Designing a minibinder against a Holophagaceae acyl-CoA thioesterase

This site on an acyl-CoA thioesterase from Holophagaceae poses a mixed chemical problem. A beta strand offers backbone hydrogen bonds amid charged and nonpolar side chains, while nearby loops mingle aromatic, aliphatic and acidic groups. A binder must make up for the water it displaces from both. Nothing here has been assayed; all structures and effects on binding are model predictions.

Target sequence: MTPPLTAVVTLEVPFHDVDSMGIVWHGHYLKYFEIARTALLRRVGMDLAEMNASGCVWPVVTCDVKYLRPLRYGQVFRVEATLQDYDCRLKIAYAISDPASGERLTRATTVQFPVDATTGETRYETPAGLVEAIERARA

Starting binder, 65 residues: DLRVVIDFMDNTIRLFVGDSPEKKKLLEEKGFYFDEDENAWIREDEDGNFDFFFDPYFFYFLLKN

In silico complex, binder last:
Amino acid sequence: MTPPLTAVVTLEVPFHDVDSMGIVWHGHYLKYFEIARTALLRRVGMDLAEMNASGCVWPVVTCDVKYLRPLRYGQVFRVEATLQDYDCRLKIAYAISDPASGERLTRATTVQFPVDATTGETRYETPAGLVEAIERARA
Amino acid sequence: DLRVVIDFMDNTIRLFVGDSPEKKKLLEEKGFYFDEDENAWIREDEDGNFDFFFDPYFFYFLLKN
């Protein structure tokens, strides 16, 4: 049994991300997830240009976020992205935690579907090249 | 706890929040309806404009109590 691919980034809440109450505006979390997702895909050797060359685009179709505790100005936090499913979609789970205590602050999941760049139709399978790259990175 | 599910294909937002009369009133004023089968407040946004959703005061109120 091979453990799933994971990438971790450590970030600090910038001043511009907080509201007048000193907590992070909820929309900025999507940006933090994207940073971690990019790190995950780079571990596979895939960036946006390489994914586009497959003839597919990969829109996010759902974003599911559970906010447990807010992030505050100056807080350092860990974002872990884990590839859960790549069969006919990319399902990625995210966890935000306090790096010192390990306390879970936020969890999320995004789902992306492969869409044919020419026809606009959703494909039934993840392109074989991407599957092979993921399998190599897991080995 | 606040759980938010955004479906970008349907331009639909689902909110899972604690039950309170104040939250119900605010959510109804903002155009959400409650779906008992999903146990969630749902709003469809034809334009896919979720900017109101990311209003910090709106989210702060939903997280409070």
């Amino acid at each position: 049994m091979t453990p799933p691919l994971t990438a971790v980034v450590t970030l600090e809440v910038p001043f511009h991300d907080v509201d007048s109450m000193g907590i992070v505006w909820h929309g900025h979390y999507l940006k933090y997830f994207e940073i971690a997702r990019t790190a995950l895909l780079r571990r596979v050797g895939m960036d946006l240009a390489e994914m586009n060359a497959s003839g597919c685009v990969w829109p996010v179709v759902t974003c599911d976020v559970k906010y447990l505790r807010p992030l505050r100005y100056g807080q350092v936090f860990r974002v872990e992205a884990t590839l859960q499913d790549y069969d006919c979609r990319l399902k990625i789970a995210y966890a935000i935690s306090d790096p010192a205590s390990g306390e879970r602050l936020t969890r999320a999941t995004t789902v992306q579907f492969p869409v044919d760049a020419t026809t606009g139709e959703t494909r039934y399978e993840t392109p074989a090249g991407l599957v092979e790259a993921i399998e190599r990175a897991r080995a | 706890d606040l759980r938010v599910v955004i479906d970008f294909m349907d331009n639909t937002i689902r909110l899972f929040v604690g039950d309170s009369p104040e939250k119900k009133k605010l959510l109804e004023e903002k155009g959400f309806y409650f779906d008992e089968d999903e146990n969630a407040w749902i709003r469809e946004d034809e334009d896919g404009n979720f900017d109101f959703f990311f209003d910090p005061y709106f989210f702060y109120f939903l997280l409070k109590n």

The binder's first strand pairs with the target strand from Val61 to Tyr67, and its second helix lies against the target between Asp19 and His26. Mutations are always in the binder, and each mutant is compared with its parent, the best design so far.

The first mutant combines Ile6Trp, Phe8Met and Phe59Ser. Ile6 pairs with target Cys63, Phe8 rests on target Val60 and Val61, and Phe59 meets target His26. Predicted binding is essentially unchanged, and the parent stays. Trp6 reaches target His26 and Ser59 hydrogen-bonds to target Trp25 and His26, but contacts with target Val60 and Asp19 lapse, so the effects may cancel.

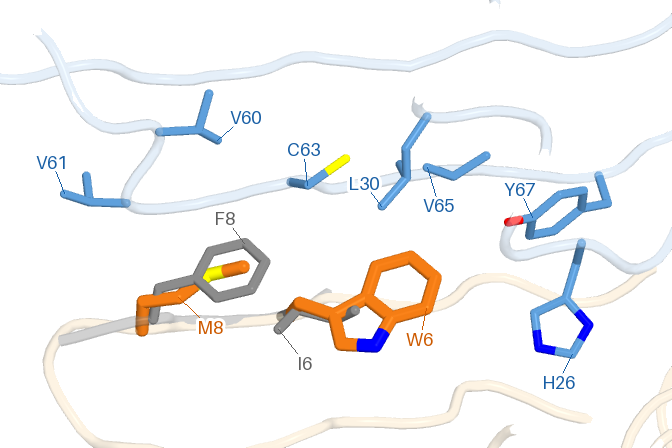
Ile6Trp and Phe8Met near target His26, Val60, Val61 and Cys63, with old side chains gray, new ones orange and target residues blue. In every panel, a dashed line is a polar contact in that particular model; the description keeps to bonds found in a majority of the models.

Val5His, Asp7Trp and Leu63Gln replace a strand valine lying against target Asp64, an aspartate grazing target Val61 and Thr62, and a helix leucine grazing target Tyr67. The result is a large predicted loss. No reliable bound arrangement emerges, so contacts cannot explain it.

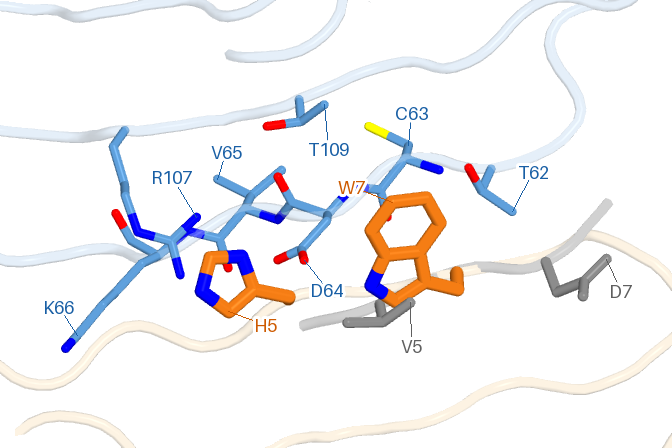
Val5His and Asp7Trp, overlaid on the parent's pose, near target Thr62 and Asp64.

Phe8Tyr and Met9Leu alter the loop covering target Val61, while Tyr57Glu replaces a helix residue skimming target Ser20. Together they bring a predicted gain, and this mutant becomes the parent. Tyr8 keeps the backbone bond to target Val61, and Leu9 also reaches target Phe113. Leucine may suit this nonpolar patch, though its contribution is not isolated.

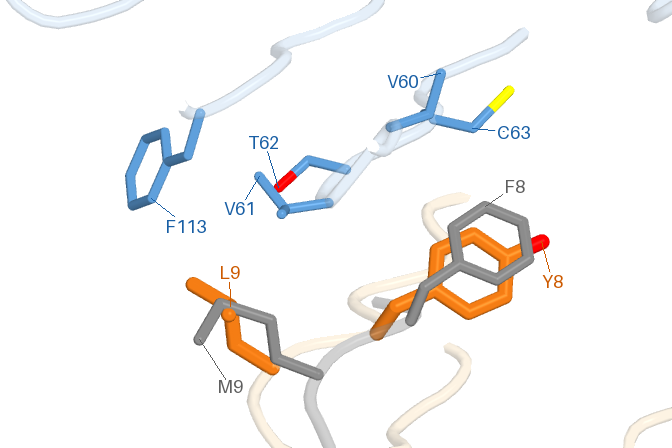
Phe8Tyr and Met9Leu beside target Val60, Val61 and Phe113.

Next come Val5Glu, Asp55His and Phe59His. Val5 touches target Asp64, Asp55 brushes target His26, and Phe59 lies against target His26 and Tyr67. A predicted loss follows. Glu5 puts a negative charge beside target Asp64, which is probably repulsive, and His59 hydrogen-bonds to target His26 but gives up target Tyr67.

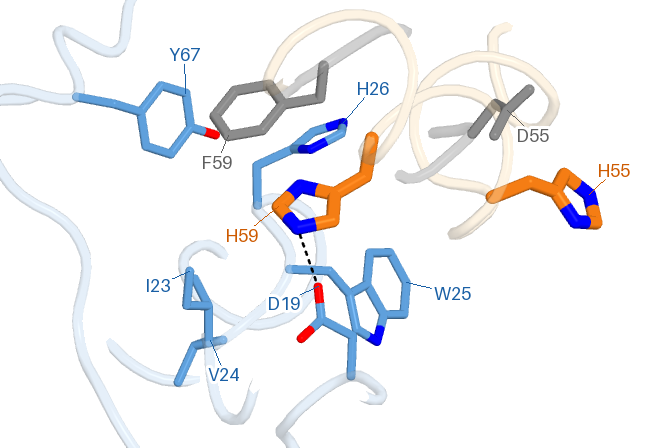
Phe59His and Asp55His near target Trp25, His26 and Tyr67.

Asp1Met, Tyr8Leu and Phe54Glu change three loop residues: Asp1 forms a salt bridge with target Lys66, Tyr8 sits on target Val61, and Phe54 covers target Trp25, His26 and Gly27. This mutant shows a predicted loss. Met1 moves to target Leu68 and Leu8 keeps its predecessor's contacts, but Glu54 hardly reaches the target. Backbone hydrogen bonds from binder positions 53 and 54 also disappear, making that loop a plausible cause.

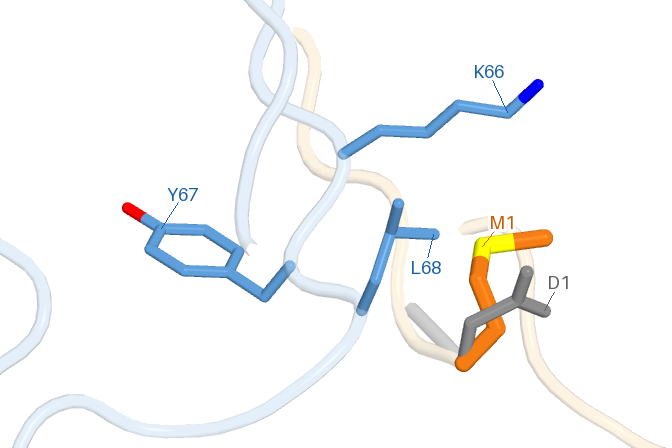
Asp1Met beside target Lys66, Tyr67 and Leu68.

Ile6Val shortens the residue paired with target Cys63, and Asp55Asn neutralizes one brushing target His26. The prediction scarcely moves, so neither is kept. Val6 preserves the backbone bond and Asn55 has no lasting contact, suggesting that little of importance changes.

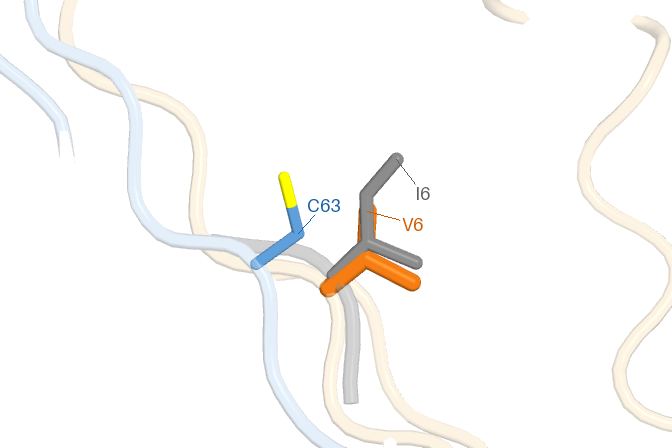
Ile6Val opposite target Cys63.

Phe54Leu and Asp55Thr replace the ring over target Trp25, His26 and Gly27 and its lightly engaged neighbor. The pair yields a predicted gain and is carried forward. Leu54 retains the backbone bond to target Trp25 and contact with target His26. Binder Asp51 and Phe59 now meet target Trp25, while binder Phe53 lets go of target His26, so the loop may settle more favorably around the tryptophan.

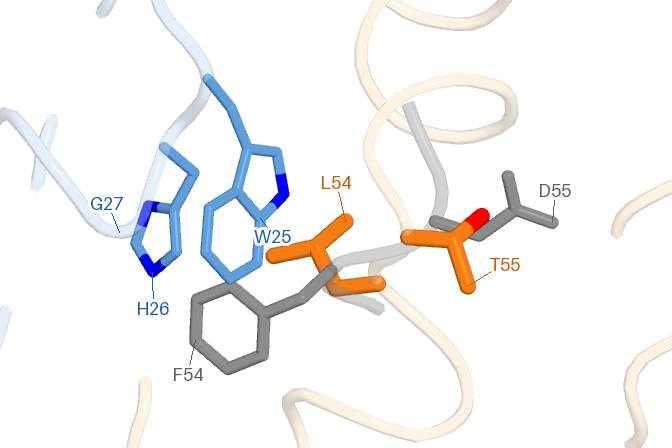
Phe54Leu and Asp55Thr by target Trp25, His26 and Gly27.

At the end of the helix, Leu63Phe enlarges a residue touching target Tyr67 and Pro70, and Lys64Leu replaces one with no regular partner. Predicted binding stays about level, and the parent is retained. Phe63 spans target Tyr67 through Pro70, Leu64 meets target Ile23, and binder Tyr60 takes over target Asp19 from binder Pro56. The contacts do not explain why broader coverage brings no benefit.

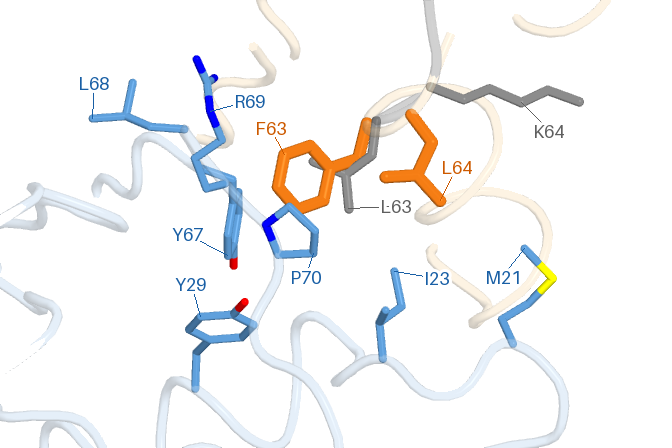
Leu63Phe and Lys64Leu near target Ile23, Tyr67 and Pro70.

Asp7Glu, Leu54Pro and Pro56Val affect, respectively, a glancing contact with target Val61 and Thr62, the backbone bond to target Trp25, and packing against target Asp19 and Trp25. The predicted loss is large, and the binder cannot be placed with confidence. Proline lacks an amide hydrogen and restricts the backbone, so relocating it may distort the approach to the helix.

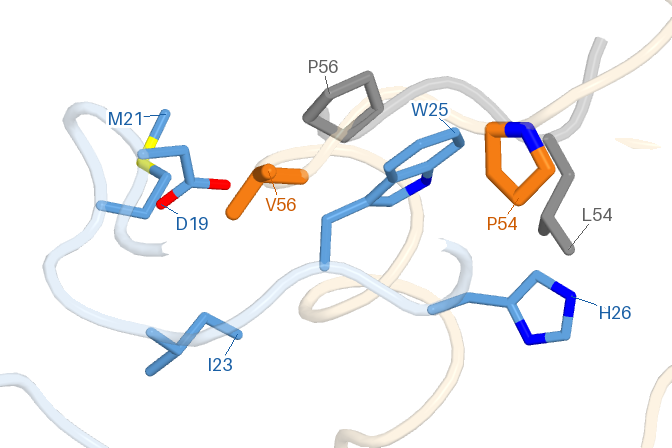
Pro56Val and Leu54Pro, overlaid on the parent's pose, near target Asp19, Trp25 and His26.

Asp1Met, Ile13Met and Phe58Met introduce methionines where only Asp1, against target Lys66, has a steady contact. A predicted gain makes this the new parent. Met1 touches target Lys66 and Leu68, Met13 grazes target His26, and Met58 stays unengaged. Binder Tyr8 also picks up target Val60, and the binder's Leu54 backbone bonds to target His26. Nonpolar packing at the terminus may help, but no single mutation can be credited.

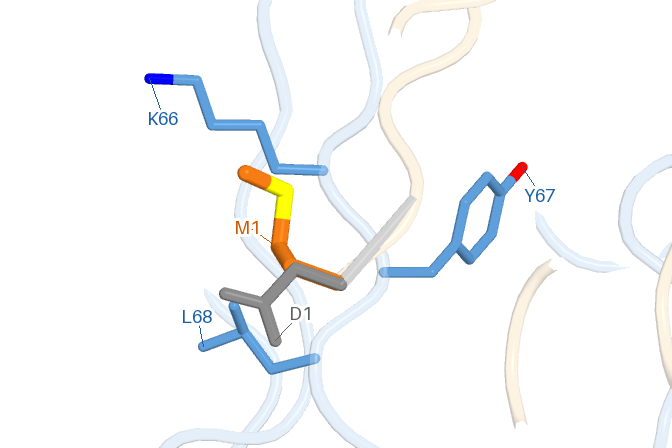
Asp1Met alongside target Lys66, Tyr67 and Leu68.

Asn11Leu and Asp45Ser, at strand positions without stable target contacts, now accompany Leu63Phe and Lys64Leu. Here Leu63 touches target Tyr67 and Pro70, and Lys64 sits near the like-charged target Arg72. The outcome is a predicted gain, and all four are kept. Phe63 covers target Tyr67 through Pro70, while Leu64 bridges target Ile23 and Pro70. Relief of repulsion may contribute, but the helix pair was neutral earlier, so the altered parent or the other two mutations probably matter.

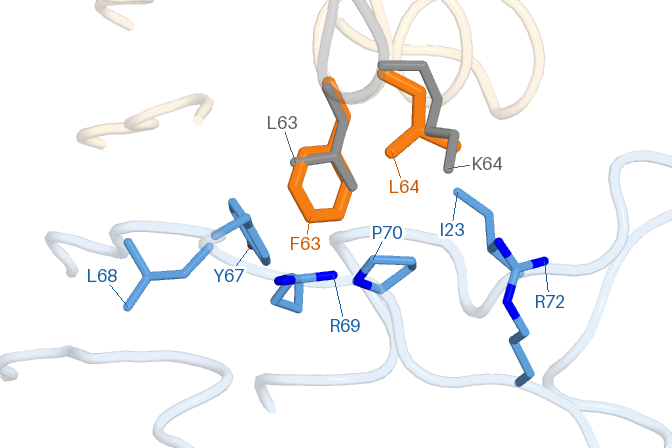
Leu63Phe and Lys64Leu near target Ile23, Tyr67, Pro70 and Arg72.

Another mutant carries Asp7Thr, Tyr8Leu, Met13Arg and Phe63Ile. On the target, Asp7 touches Thr62, Tyr8 covers Val60 and Val61, Met13 grazes His26, and Phe63 spans Tyr67 through Pro70. A large predicted loss results, with no dependable model of the complex. Removing aromatic rings from separate patches is one possible cause.

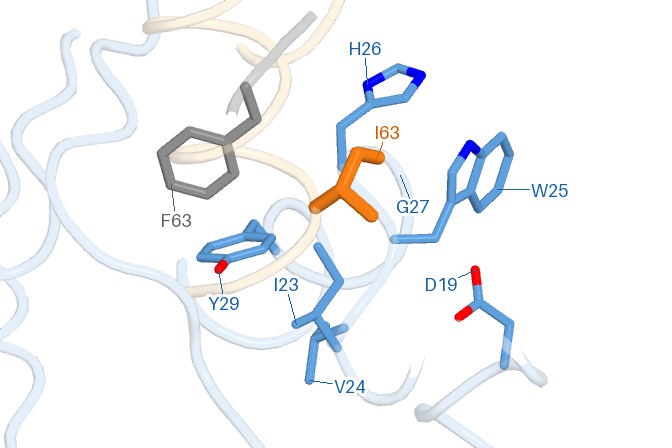
Phe63Ile, overlaid on the parent's pose, with target Ile23, Trp25, His26 and Tyr29.

Leu2Met and Val5His change strand residues meeting target Tyr67 and Asp64, while Met13Tyr and Thr55Val change residues skimming target His26 and Trp25. The combination gives a predicted loss. His5 and Tyr13 hydrogen-bond to target Asp64 and His26 respectively, but binder Leu54 loses its backbone bond to that histidine. The new bonds may not repay this and the cost of shedding water.

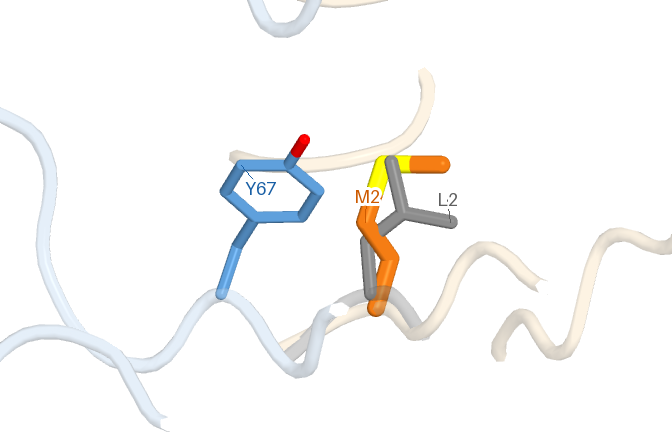
Leu2Met beside target Tyr67.

Phe59Trp enlarges a ring nestled among target Ile23, Trp25, His26 and Tyr67, and Leu64Gln puts an amide in place of the side chain on target Ile23 and Pro70. The model predicts a large loss. Trp59 hydrogen-bonds to the target's Val24 backbone but leaves target Ile23, and Gln64 finds no steady partner. Reduced nonpolar packing is the likely cost.

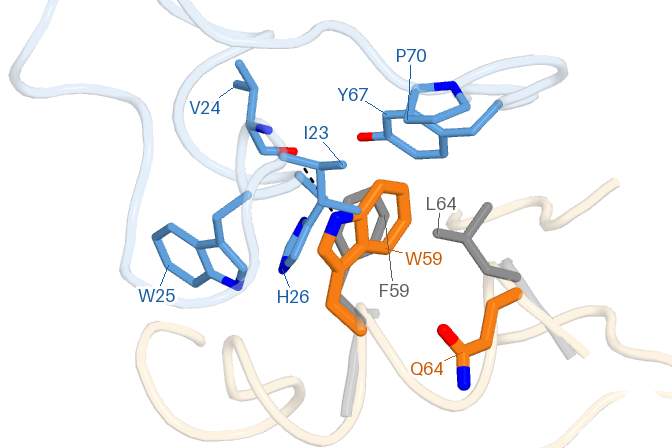
Phe59Trp and Leu64Gln near target Ile23, Val24, Trp25 and Pro70.

Ile6Arg, opposite target Cys63, joins Phe59Leu, Tyr60Asn and Phe63Tyr. Those helix rings cover, in order, the target's Trp25 and His26 patch, its Met21 and Ile23, and its Tyr67 to Pro70 stretch. Here the predicted loss is large. Arg6, Asn60 and Tyr63 hydrogen-bond to the target's His26, Asp19 and Arg69 backbone, but Leu59 touches only target His26 and Asn60 abandons the nonpolar pair. The polar bonds seem a poor exchange for ring packing.

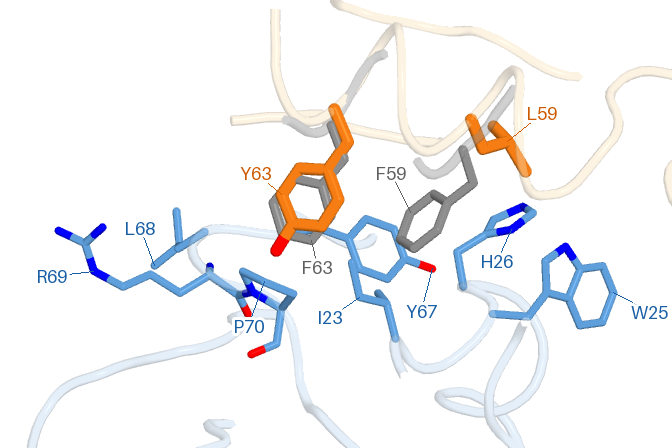
Phe63Tyr and Phe59Leu among target Trp25, His26, Tyr67 and Arg69.

Met1Glu, Leu2Pro, Arg3Tyr and Tyr8Ala alter both ends of the first strand. On the target, Met1 touches Lys66 and Leu68, Leu2 pairs with Tyr67, Arg3 forms a salt bridge with Asp64, and Tyr8 covers Val60 and Val61. The mutant suffers a large predicted loss and has no trustworthy docked position. Proline could disrupt strand pairing, compounding removal of the salt bridge and ring.

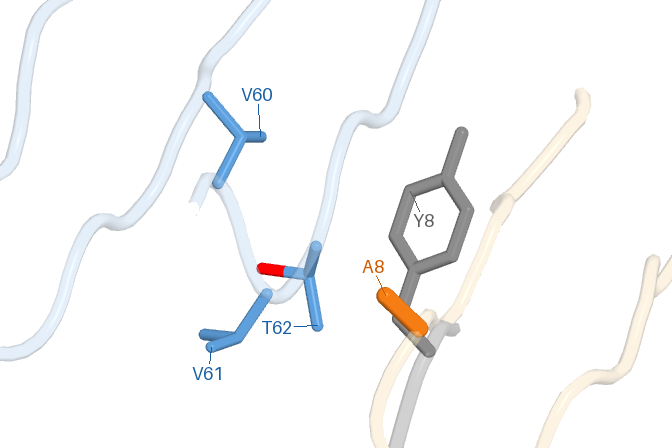
Tyr8Ala near target Val60, Val61 and Thr62.

Ile6Val, Pro56His and Phe59Val replace the partner of target Cys63, the proline on target Asp19 and Trp25, and the ring among target Ile23, Trp25, His26 and Tyr67. They produce a large predicted loss. His56 hydrogen-bonds to target Asp19, but Val59 reaches only target His26, and binder Leu54 loses its bond to target Trp25. Since Ile6Val was tolerated earlier, the helix mutations are the likelier cause.

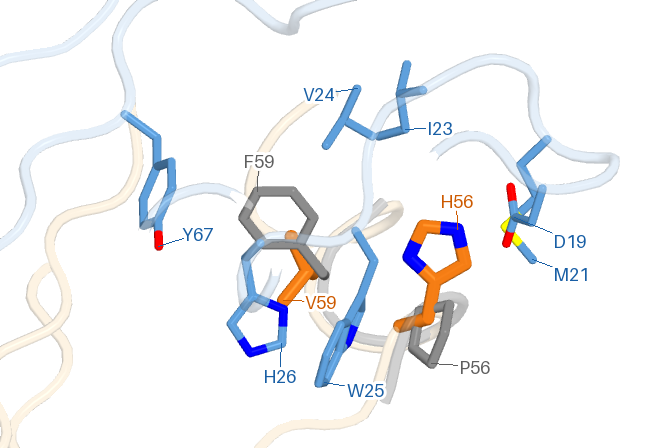
Pro56His and Phe59Val near target Asp19, Ile23, Trp25 and His26.

The best design overall carries Asp1Met, Phe8Tyr, Met9Leu, Asn11Leu, Ile13Met, Asp45Ser, Phe54Leu, Asp55Thr, Tyr57Glu, Phe58Met, Leu63Phe and Lys64Leu. It shows a large predicted gain over the start, with a confidently modelled interface.

Final binder: MLRVVIDYLDLTMRLFVGDSPEKKKLLEEKGFYFDEDENAWIRESEDGNFDFFLTPEMFYFLFLN

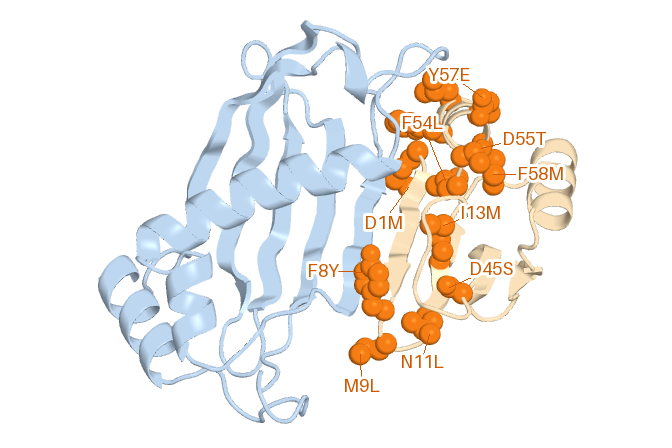
The final complex, with the target pale blue, the binder pale orange and side chains that differ from the start as orange spheres.

The predictions favor a binder whose backbone at positions 2, 4, 6 and 8 pairs with target Tyr67, Val65, Cys63 and Val61. Along that strand, the preferred design sets Arg3 and an uncharged Val5 against target Asp64, Met1 against target Lys66 and Leu68, and Tyr8 and Leu9 over the target's Val60 and Val61 patch. Leucine at binder position 54 suits a loop whose backbone bonds to target Trp25 and His26.

On the helix, the predictions favor a largely nonpolar face: Pro56 by target Asp19 and Trp25, Phe59 among target Ile23, Trp25, His26 and Tyr67, Tyr60 on target Met21 and Ile23, and Phe63 and Leu64 around target Pro70. No mutant replacing Phe59 brings a predicted gain, although an early one with serine holds level. Because mutations come in groups, the cautions are inferences: avoid an acid beside target Asp64 or at binder position 54, proline where the backbone bonds to the target, and trading broad nonpolar packing for side-chain hydrogen bonds.